Substitutions in a minibinder against a cyanobacterial calcium-binding protein, round by round

The target is a calcium-binding protein from an unclassified cyanobacterium, possibly one domain of it.

Target sequence: MTHEKVFGTSGDDFQVYLRDNTYLGYGLAGNDVITGNTANDVINGSVGNDSLGGRGGNDFLMGKNGNDVLFGNDGSDYLDGGAGNDYLDGFAYGVNSNADQFDTLIGGTGADTFVLGGLGSVYYRGAGYAVIKDWSAASSDSILVAGDYNLYSQLNLNYNVGTSALDTGIYYGGDLIAIVQDVSAVTLTPTF

Starting binder, the first template: DKEIEKDKKEVYRLKDEIIEFNKKNNIDFDEDIIYENIKHVPYKGVKTLEKMLDYQGVDKKTADELIELFKKIKKVTKRLNKRLKKKQ

Predicted complex (target, then binder):
């Protein structure tokens, strides 16, 4: 399938992809808002503090430079914050779907926020999970979790998501919701 | 904790108020956009929301009223999260 290319300007842009086509979107410079459709989209914020939403489908979102906000929503998405202090939320809140979501979250450089829950909802319940590729305490990254904090546990195993180094599995009531690659433990930050 | 539960209920009430406000004023935000803004505004502020409203041609008075609802959610959510961290 050929991607439909959409280019922004050097100013702040707002783009909503109206057709059910695969899109390749570029914000270019400026603080842009780019929202995909139900297809598998590729969205590149480029320079600036951008807001990227995948909507449906299995999307690839790249914040690049700047302090970006990335929302995967429905489907199994790949979110790369890039440089800057980014907010990565791969999961579709409010979706009454039994479909499992498998998201990949890369903070990049800077102090990044990985969202595993919000508004009282624990994300990735069931067979789905997020893979957080590069959480680092040294970068002041944070992982936001919701629900009953006492139900969270961590297990240090090789989940085969990267190198042969051990990873940290994050569980809610015995349910694997995320794998943090190549770290022996993580700090979880409670959120509503 | 009674204060935590009170604040959770207030966020849900404000979310419902935002949904009704958007319906009344024909603001074309789907559920995903509403939830995205509720989640990120406490961390990133209202600039993205302001841009979305301006692009849709929402008049300043109506936009300011909606932004105030998101600011109320931000205030309650920050208080709630501070209490949740304290119980950690």
């Amino acid at each position: 399938m050929t991607h439909e290319k959409v280019f922004g300007t050097s100013g702040d842009d707002f783009q909503v992809y109206l057709r059910d086509n695969t899109y390749l979107g570029y914000g270019l410079a400026g603080n842009d808002v780019i929202t995909g459709n139900t297809a598998n989209d590729v969205i590149n914020g480029s320079v600036g503090n951008d807001s990227l939403g995948g909507r449906g489908g299995n999307d690839f979102l790249m914040g690049k430079n700047g302090n970006d906000v990335l929302f995967g929503n429905d489907g199994s998405d790949y979110l790369d914050g890039g440089a800057g202090n980014d907010y990565l939320d791969g999961f579709a809140y409010g979706v009454n779907s039994n479909a499992d979501q498998f998201d990949t979250l890369i903070g990049g450089t800077g102090a990044d926020t990985f969202v595993l829950g919000g508004l009282g909802s624990v994300y990735y319940r069931g067979a789905g999970y997020a893979v957080i590729k590069d959480w680092s305490a040294a970068s002041s990254d944070s992982i936001l979790v919701a629900g009953d904090y006492n139900l969270y546990s961590q297990l240090n195993l090789n989940y085969n998501v990267g190198t042969s180094a051990l990873d940290t599995g994050i569980y809610y009531g015995g349910d694997l919701i995320a794998i943090v690659q190549d770290v022996s433990a993580v700090t979880l930050t409670p959120t509503f | 904790d009674k204060e935590i539960e009170k604040d959770k209920k207030e966020v849900y009430r404000l979310k419902d108020e935002i949904i009704e406000f958007n319906k009344k004023n024909n603001i074309d935000f789907d559920e995903d956009i509403i939830y995205e803004n509720i989640k990120h505004v406490p961390y990133k502020g209202v600039k993205t929301l302001e841009k979305m409203l301006d692009y849709q041609g929402v008049d300043k008075k109506t936009a300011d009223e909606l932004i105030e609802l998101f600011k109320k959610i931000k205030k309650v959510t920050k208080r709630l999260n501070k209490r949740l961290k304290k119980k950690q």

Nobody has made or tested any of these binders; the structures are computed models, and every effect on binding is a prediction.

1. Round 1 combines I33E and K39E, both on the binder's helix 2. In the template, I33 packs against target R55. K39 forms a salt bridge with target D89, hydrogen bonds with Y123, leans on L119, and also bonds to Y87 through its own backbone. The combined effect on target engagement is predicted to be a reduction relative to the template, which stays as it was. E33 gains a salt bridge with R55, but E39 keeps no steady contact. A likely reason is that E39 puts a negative charge near the acidic D89, though the pair can't be separated here.

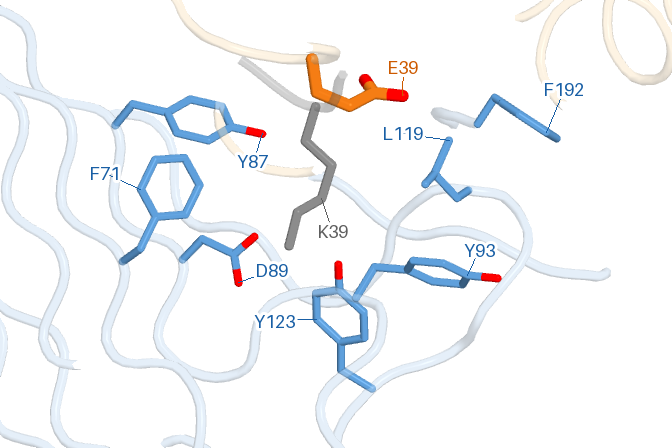
Close-up of K39E, with the old side chain in gray, the new one in orange and target residues, including D89, L119 and Y123, in blue. Here and below, any dashes link polar atoms that lie close in one sampled model; the description keeps to bonds found in a majority of the models.

2. Round 2 combines H40Q on helix 2 with K85I on helix 4. H40 packs on target V69, F71 and Y87, while K85 only grazes P190. With both introduced, binding to the target is predicted to improve, so Q40 and I85 join the template. Q40 now touches only F71 of the original three, whereas I85 packs on T189 and P190. The gain may come from swapping a charged side chain for a greasy one beside P190, but neither substitution was tried alone.

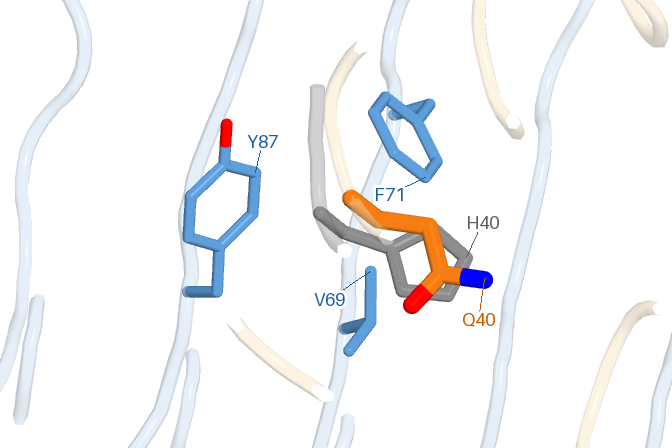
Close-up of H40Q beside target residues V69, F71 and Y87.

3. Round 3 is a single substitution, L84V, on helix 4. L84 sits against P190, T191 and F192, near the target's C-terminal end. This variant is predicted to bind far more weakly than the template, which is kept. V84 still reaches P190 and T191 but loses F192, and the binder's Y12 lets go of F192 too. Valine is shorter than leucine, which probably explains the lost reach.

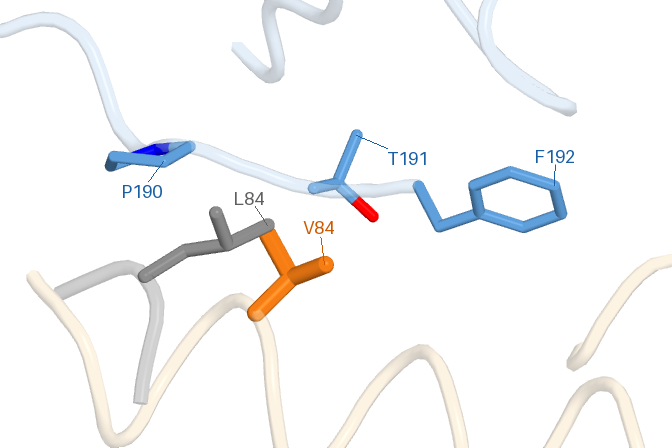
Close-up of L84V beside target residues P190, T191 and F192.

4. Round 4 is Y35N, on helix 2. Y35 packs on target Y93 and G94, in a loop. Target engagement is predicted to be reduced relative to the template, so Y35 stays. N35 still packs on Y93 and picks up L119, but several neighbors shift: Q40 loses F71, Y43 loses Y87 and K44 loses V69. Asparagine is smaller and has no aromatic ring, so it probably fills this spot less well.

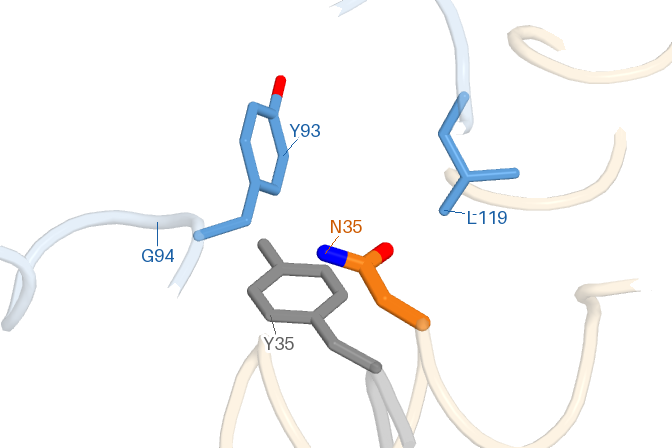
Close-up of Y35N beside target residues Y93, G94 and L119.

5. Round 5 returns to helix 4 with L84H. As before, the leucine being replaced packs on P190, T191 and F192. If histidine goes in here, binding is predicted to weaken by a large margin, and the template is unchanged. H84 holds on to T191 alone, and neighboring I85 loses P190. Histidine is more polar than leucine, which probably suits the greasy surface of P190 and F192 poorly.

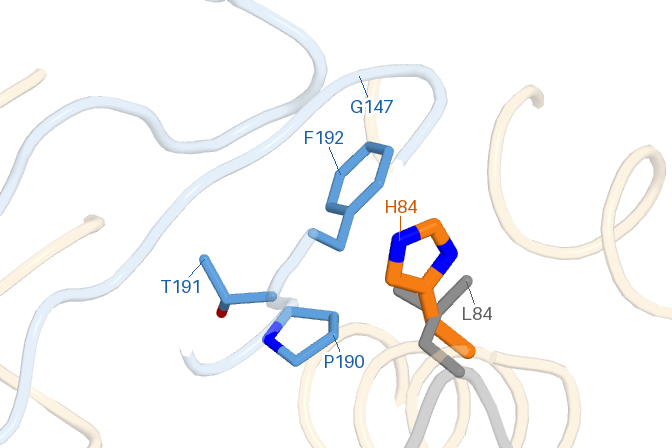
Close-up of L84H beside target residues G147, P190, T191 and F192.

6. Round 6 is K44L, on helix 2. K44 hydrogen bonds to the backbone of target N67 and N85 and packs on V69. The leucine variant is expected to be a far weaker binder than the template, which carries on with K44. L44 has no steady contact with the target, and Y43 next door loses Y87. Leucine can't make the hydrogen bonds that lysine made, and its greasy side chain doesn't compensate in the model.

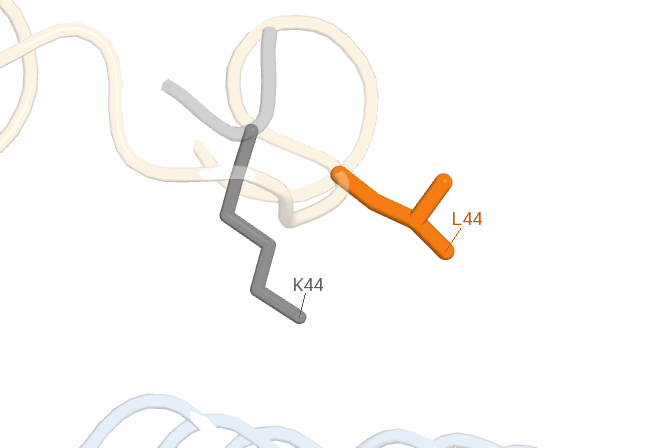
Close-up of K44L with the old binder laid onto the new pose, where no target residue is near enough to be drawn.

7. Round 7 pairs Y35F with L84F. Y35 packs on target Y93 and G94; L84 covers P190, T191 and F192. Engagement of the target is predicted to be much reduced relative to the template, so both original residues remain. The model doesn't settle on a reliable placement for this variant, so there are no new contacts to interpret. Phenylalanine is bulkier than leucine, and a poor fit at 84 is possible, but loss of the tyrosine's hydroxyl at 35 could matter as well.

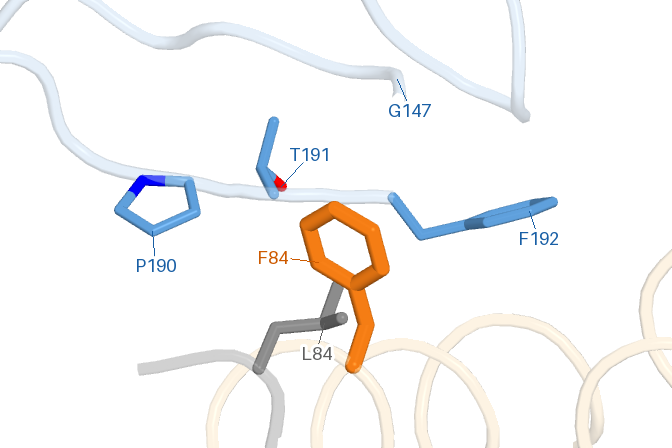
Close-up of L84F beside target residues G147, P190, T191 and F192.

8. Round 8 pairs K44E with L84V. K44 bonds to the backbone of N67 and N85 and packs on V69, and L84 has its usual three partners. With both in place, binding is predicted to weaken greatly; the template doesn't change. Again the computed complex is too uncertain to read contacts from. L84V was already predicted to be far worse alone, so this round can't show how much K44E adds. Its reversed charge, close to target D68, is a plausible second problem.

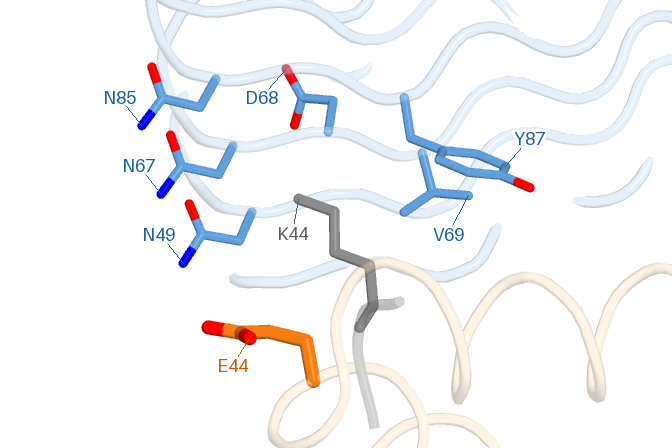
Close-up of K44E laid onto the earlier design's pose, near target residues N49, N67, D68, V69, N85 and Y87.

9. Round 9 makes three substitutions: K8L and K15L on helix 1, and E36Y on helix 2. K8 packs on target F192, K15 has no steady contact, and E36 packs on F71 and hydrogen bonds with N73. The triple variant is predicted to bind far more weakly than the template, which is retained. L8 still packs on F192, and Y36 keeps F71 while swapping N73 for S51. Y35 even gains contacts with F71 and D89, though Q40 loses F71. These contacts don't explain so large a drop, and no single change can be blamed.

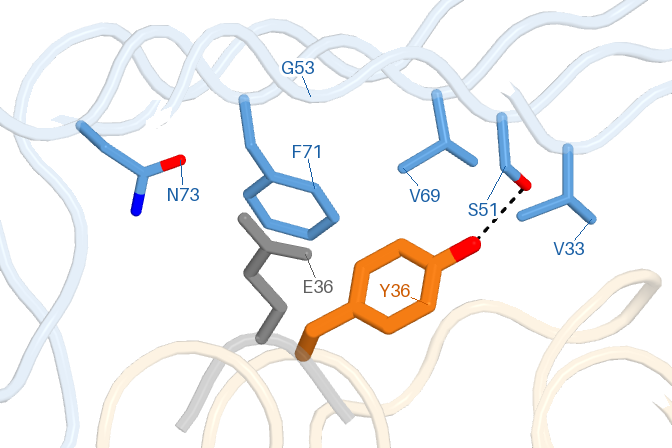
Close-up of E36Y beside target residues V33, S51, G53, V69, F71 and N73.

10. Round 10 is K44R, by itself. The lysine's partners are the backbone of N67 and N85, plus V69. Target engagement is predicted to improve relative to the template, so R44 is carried forward. The arginine hydrogen bonds to the backbone of N49 and D50 and to S51, and packs on N49 and V69. It keeps the positive charge while adding length and more hydrogen-bonding groups, which probably suits this polar stretch with acidic residues nearby.

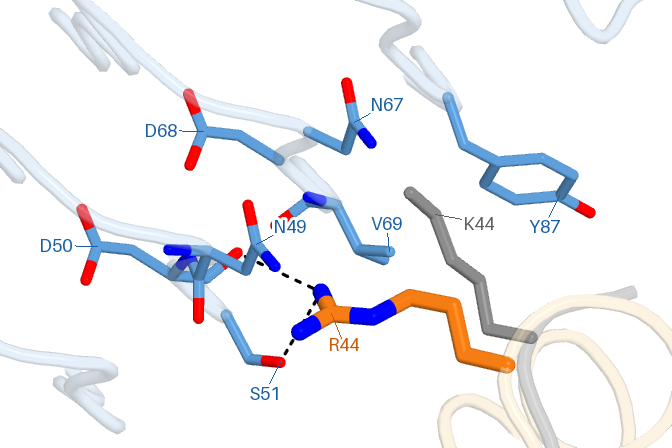
Close-up of K44R beside target residues N49, D50, S51, N67, D68, V69 and Y87.

11. Round 11 combines N26G, in a loop, with E36R and Y43F on helix 2. N26 has no steady contact with the target. E36 packs on F71 and bonds with N73, and Y43 packs on Y87. If all three are introduced, binding is predicted to improve, and the template takes on all of them. R36 hydrogen bonds to T35, to S51 and to the backbone of I34 and S51, while still packing on F71. F43 covers V69 as well as Y87. The longer arginine probably reaches more polar partners, but the three effects aren't separated.

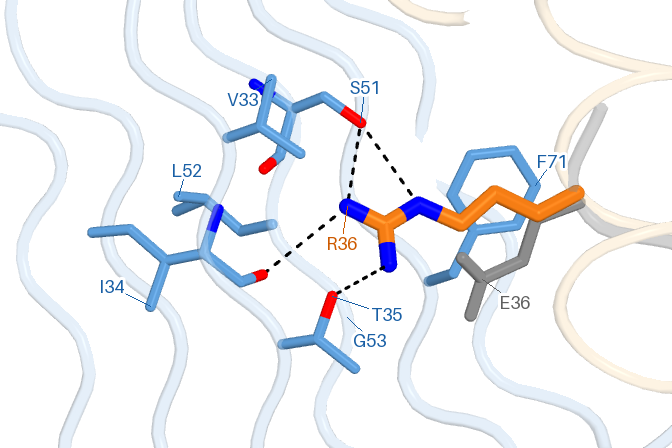
Close-up of E36R beside target residues V33, I34, T35, S51, L52, G53 and F71.

12. Round 12 is L84R, alone on helix 4. The leucine still packs on P190, T191 and F192. The predicted outcome for the arginine variant is far weaker binding than the template, so L84 stays. R84 keeps only T191, I85 loses both T189 and P190, and D32 gives up its salt bridge with R55. A charged side chain is probably a poor match for the greasy surface that L84 covers.

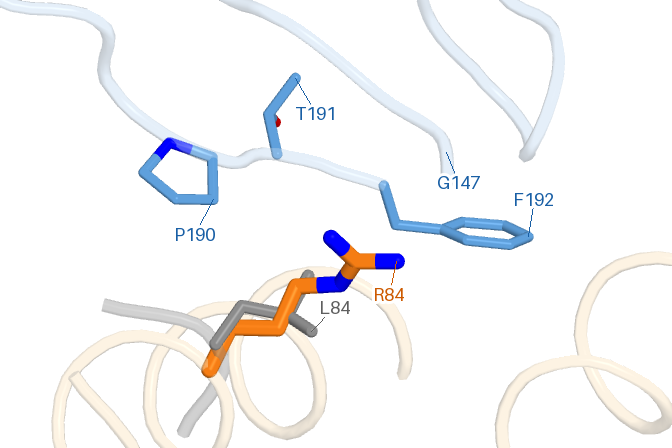
Close-up of L84R beside target residues G147, P190, T191 and F192.

13. Round 13 makes three substitutions on helix 2: I33F, R36G and R44Q. I33 packs on target R55. R36 bonds with T35, S51 and the backbone of I34 and S51, and R44 bonds to the backbone of N49, D50 and N67. Engagement is predicted to be heavily reduced relative to the template, which is unchanged. F33 has no steady contact, G36 merely skims F71, and Q44 retains only V69. Losing two long, positively charged side chains at once is the likeliest cause, with their shares unknown.

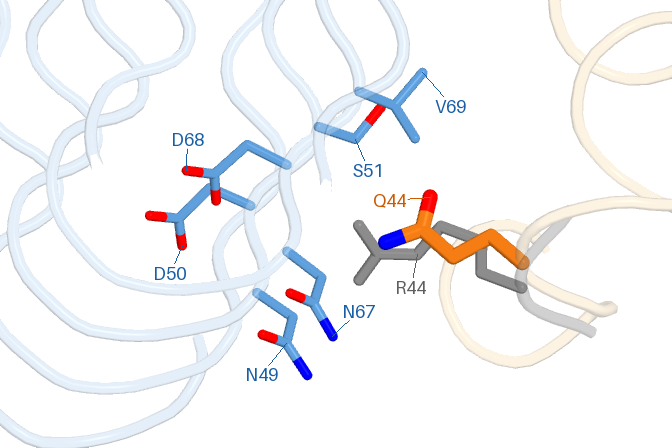
Close-up of R44Q beside target residues N49, D50, S51, N67, D68 and V69.

14. Round 14 combines E31D and I33S on helix 2 with L84Y on helix 4. E31 lies only at the edge of Y93 and G94, I33 packs on R55, and L84 covers P190, T191 and F192. Binding is predicted to weaken by a wide margin with this trio, and none of it is kept. Y84 gains a hydrogen bond to the backbone of G147 but loses P190. S33 makes no steady contact, V11 and Y12 lose F192, and D30 loses its salt bridge with R55. Tyrosine's extra bulk may disturb the F192 cluster, but I33S is a confounder.

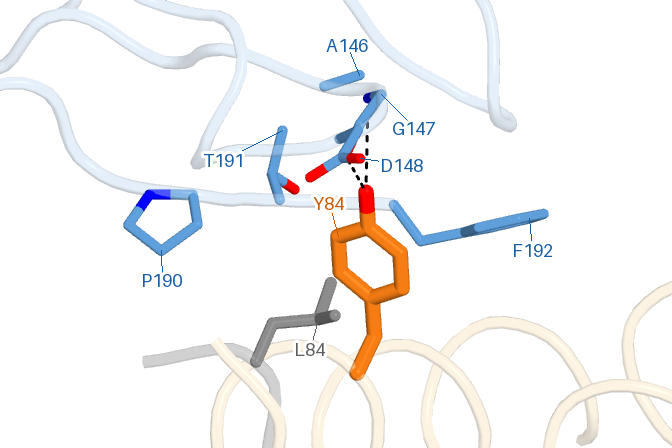
Close-up of L84Y beside target residues A146, G147, D148, P190, T191 and F192.

15. Round 15 combines K8I on helix 1 with E31T and R44Y on helix 2. K8 packs on F192, E31 makes only fleeting contact with Y93 and G94, and R44 bonds to the backbone of N49, D50 and N67 while packing on N49 and V69. This variant is expected to bind far less strongly than the template, which holds. No trustworthy arrangement of the complex emerges, so its contacts are unknown. Losing the positive charge at 44 is a reasonable suspect, but not an isolated one.

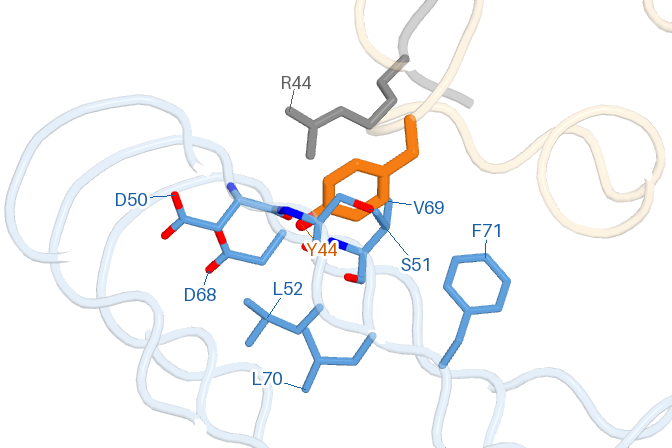
Close-up of R44Y laid onto the earlier design's pose, near target residues D50, S51, L52, D68, V69, L70 and F71.

16. Round 16 combines K8L on helix 1, Q40N on helix 2 and I85M on helix 4. K8 packs on F192; Q40 hydrogen bonds with S51 and packs on V69 and F71; I85 packs on T189 and P190. The predicted effect on target engagement is a large reduction relative to the template, so all three originals remain. The modelled pose is again unreliable. Asparagine is shorter than glutamine and may not span the same contacts, but the drop can't be assigned to it.

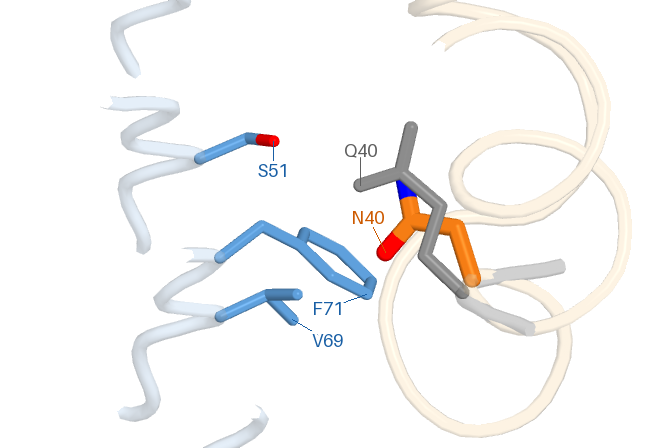
Close-up of Q40N beside target residues S51, V69 and F71.

17. Round 17 combines K8H on helix 1, K39R on helix 2 and L84M on helix 4. K8 packs on F192, K39 packs on F71 and Y87 and bonds to the backbone of F192, and L84 covers its usual trio. With these introduced, binding is predicted to weaken, and the template stands. All three new residues keep their packing partners, and R39 adds hydrogen bonds to Y87 and the backbone of G117. Elsewhere, D32 loses its salt bridge with R55, R44 loses N49 and Y55 loses V16. Those losses may contribute, but the direct contacts don't explain the result.

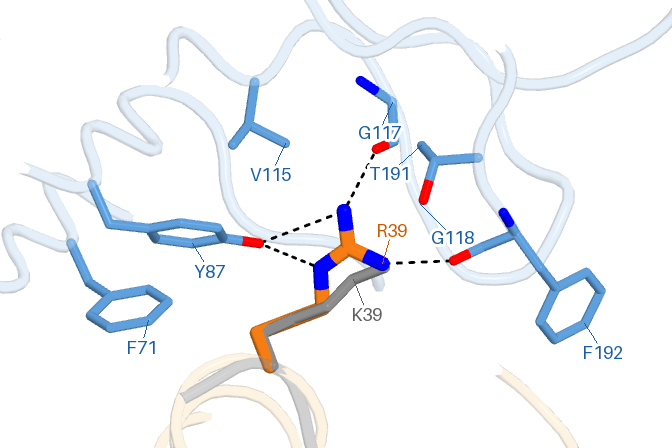
Close-up of K39R beside target residues F71, Y87, V115, G117, G118, T191 and F192.

18. Round 18 combines K15L on helix 1 with E31K and D32P on helix 2. K15 and E31 have only marginal contact with the loop around Y93, while D32 forms a salt bridge with R55. The variant is predicted to be a much weaker binder than the template, which is left as it was. The model offers no dependable pose. Proline has no charge to pair with R55, so D32P probably costs that salt bridge, though the other two changes could also contribute.

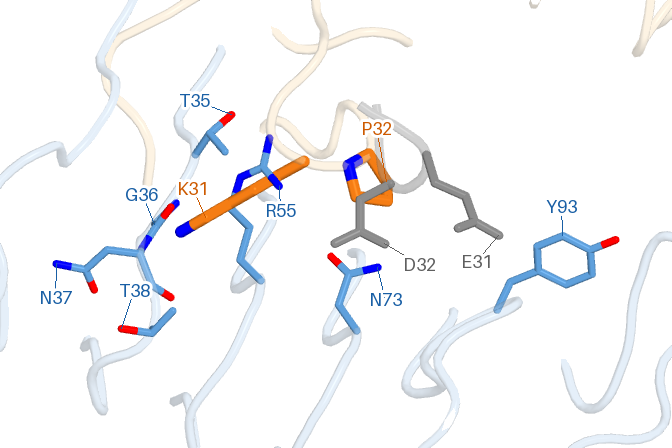
Close-up of E31K and D32P laid onto the earlier design's pose, near target residues T35, G36, N37, T38, R55, N73 and Y93.

The overall best is therefore the template from round 11: the starting binder plus N26G, E36R, H40Q, Y43F, K44R and K85I. It is predicted to bind far better than the start.

Final binder: DKEIEKDKKEVYRLKDEIIEFNKKNGIDFDEDIIYRNIKQVPFRGVKTLEKMLDYQGVDKKTADELIELFKKIKKVTKRLNKRLIKKQ

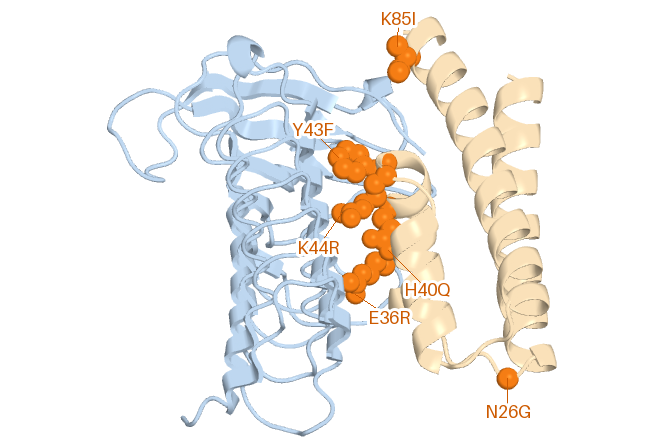
The whole final complex, with the target in pale blue, the binder in pale orange and the side chains that differ from the start as orange spheres.

What does this target want from a binder? The clearest lesson is at position 84, facing P190, T191 and F192. The predictions favor leucine: valine, histidine and arginine each look far worse alone. Phenylalanine, tyrosine and methionine also sit in losing combinations, so they are doubtful rather than excluded. Next door, isoleucine at 85 arrived in a winning pair and adds greasy contact with T189 and P190.

Position 44 favors a long, positively charged side chain that can bond to the backbone around N49, D50 and N67. Arginine is predicted to beat lysine, and leucine is predicted to be far worse alone. Glutamate, glutamine and tyrosine fared badly only in company. Arginine at 36 looks useful for reaching T35 and S51, but it came with two other changes.

At 35, tyrosine is favored over asparagine beside Y93. At 39, lysine is the safer choice: glutamate and arginine both appear in losing sets, neither alone. Acids at 30 and 32 suit target R55, and K51 suits D12, although 30 and 51 were never varied.

The predictions advise against shortening, charging or making polar the side chain at 84, and against giving up the positive charge at 44. Position 8 was changed only within losing groups, so its own preference remains open.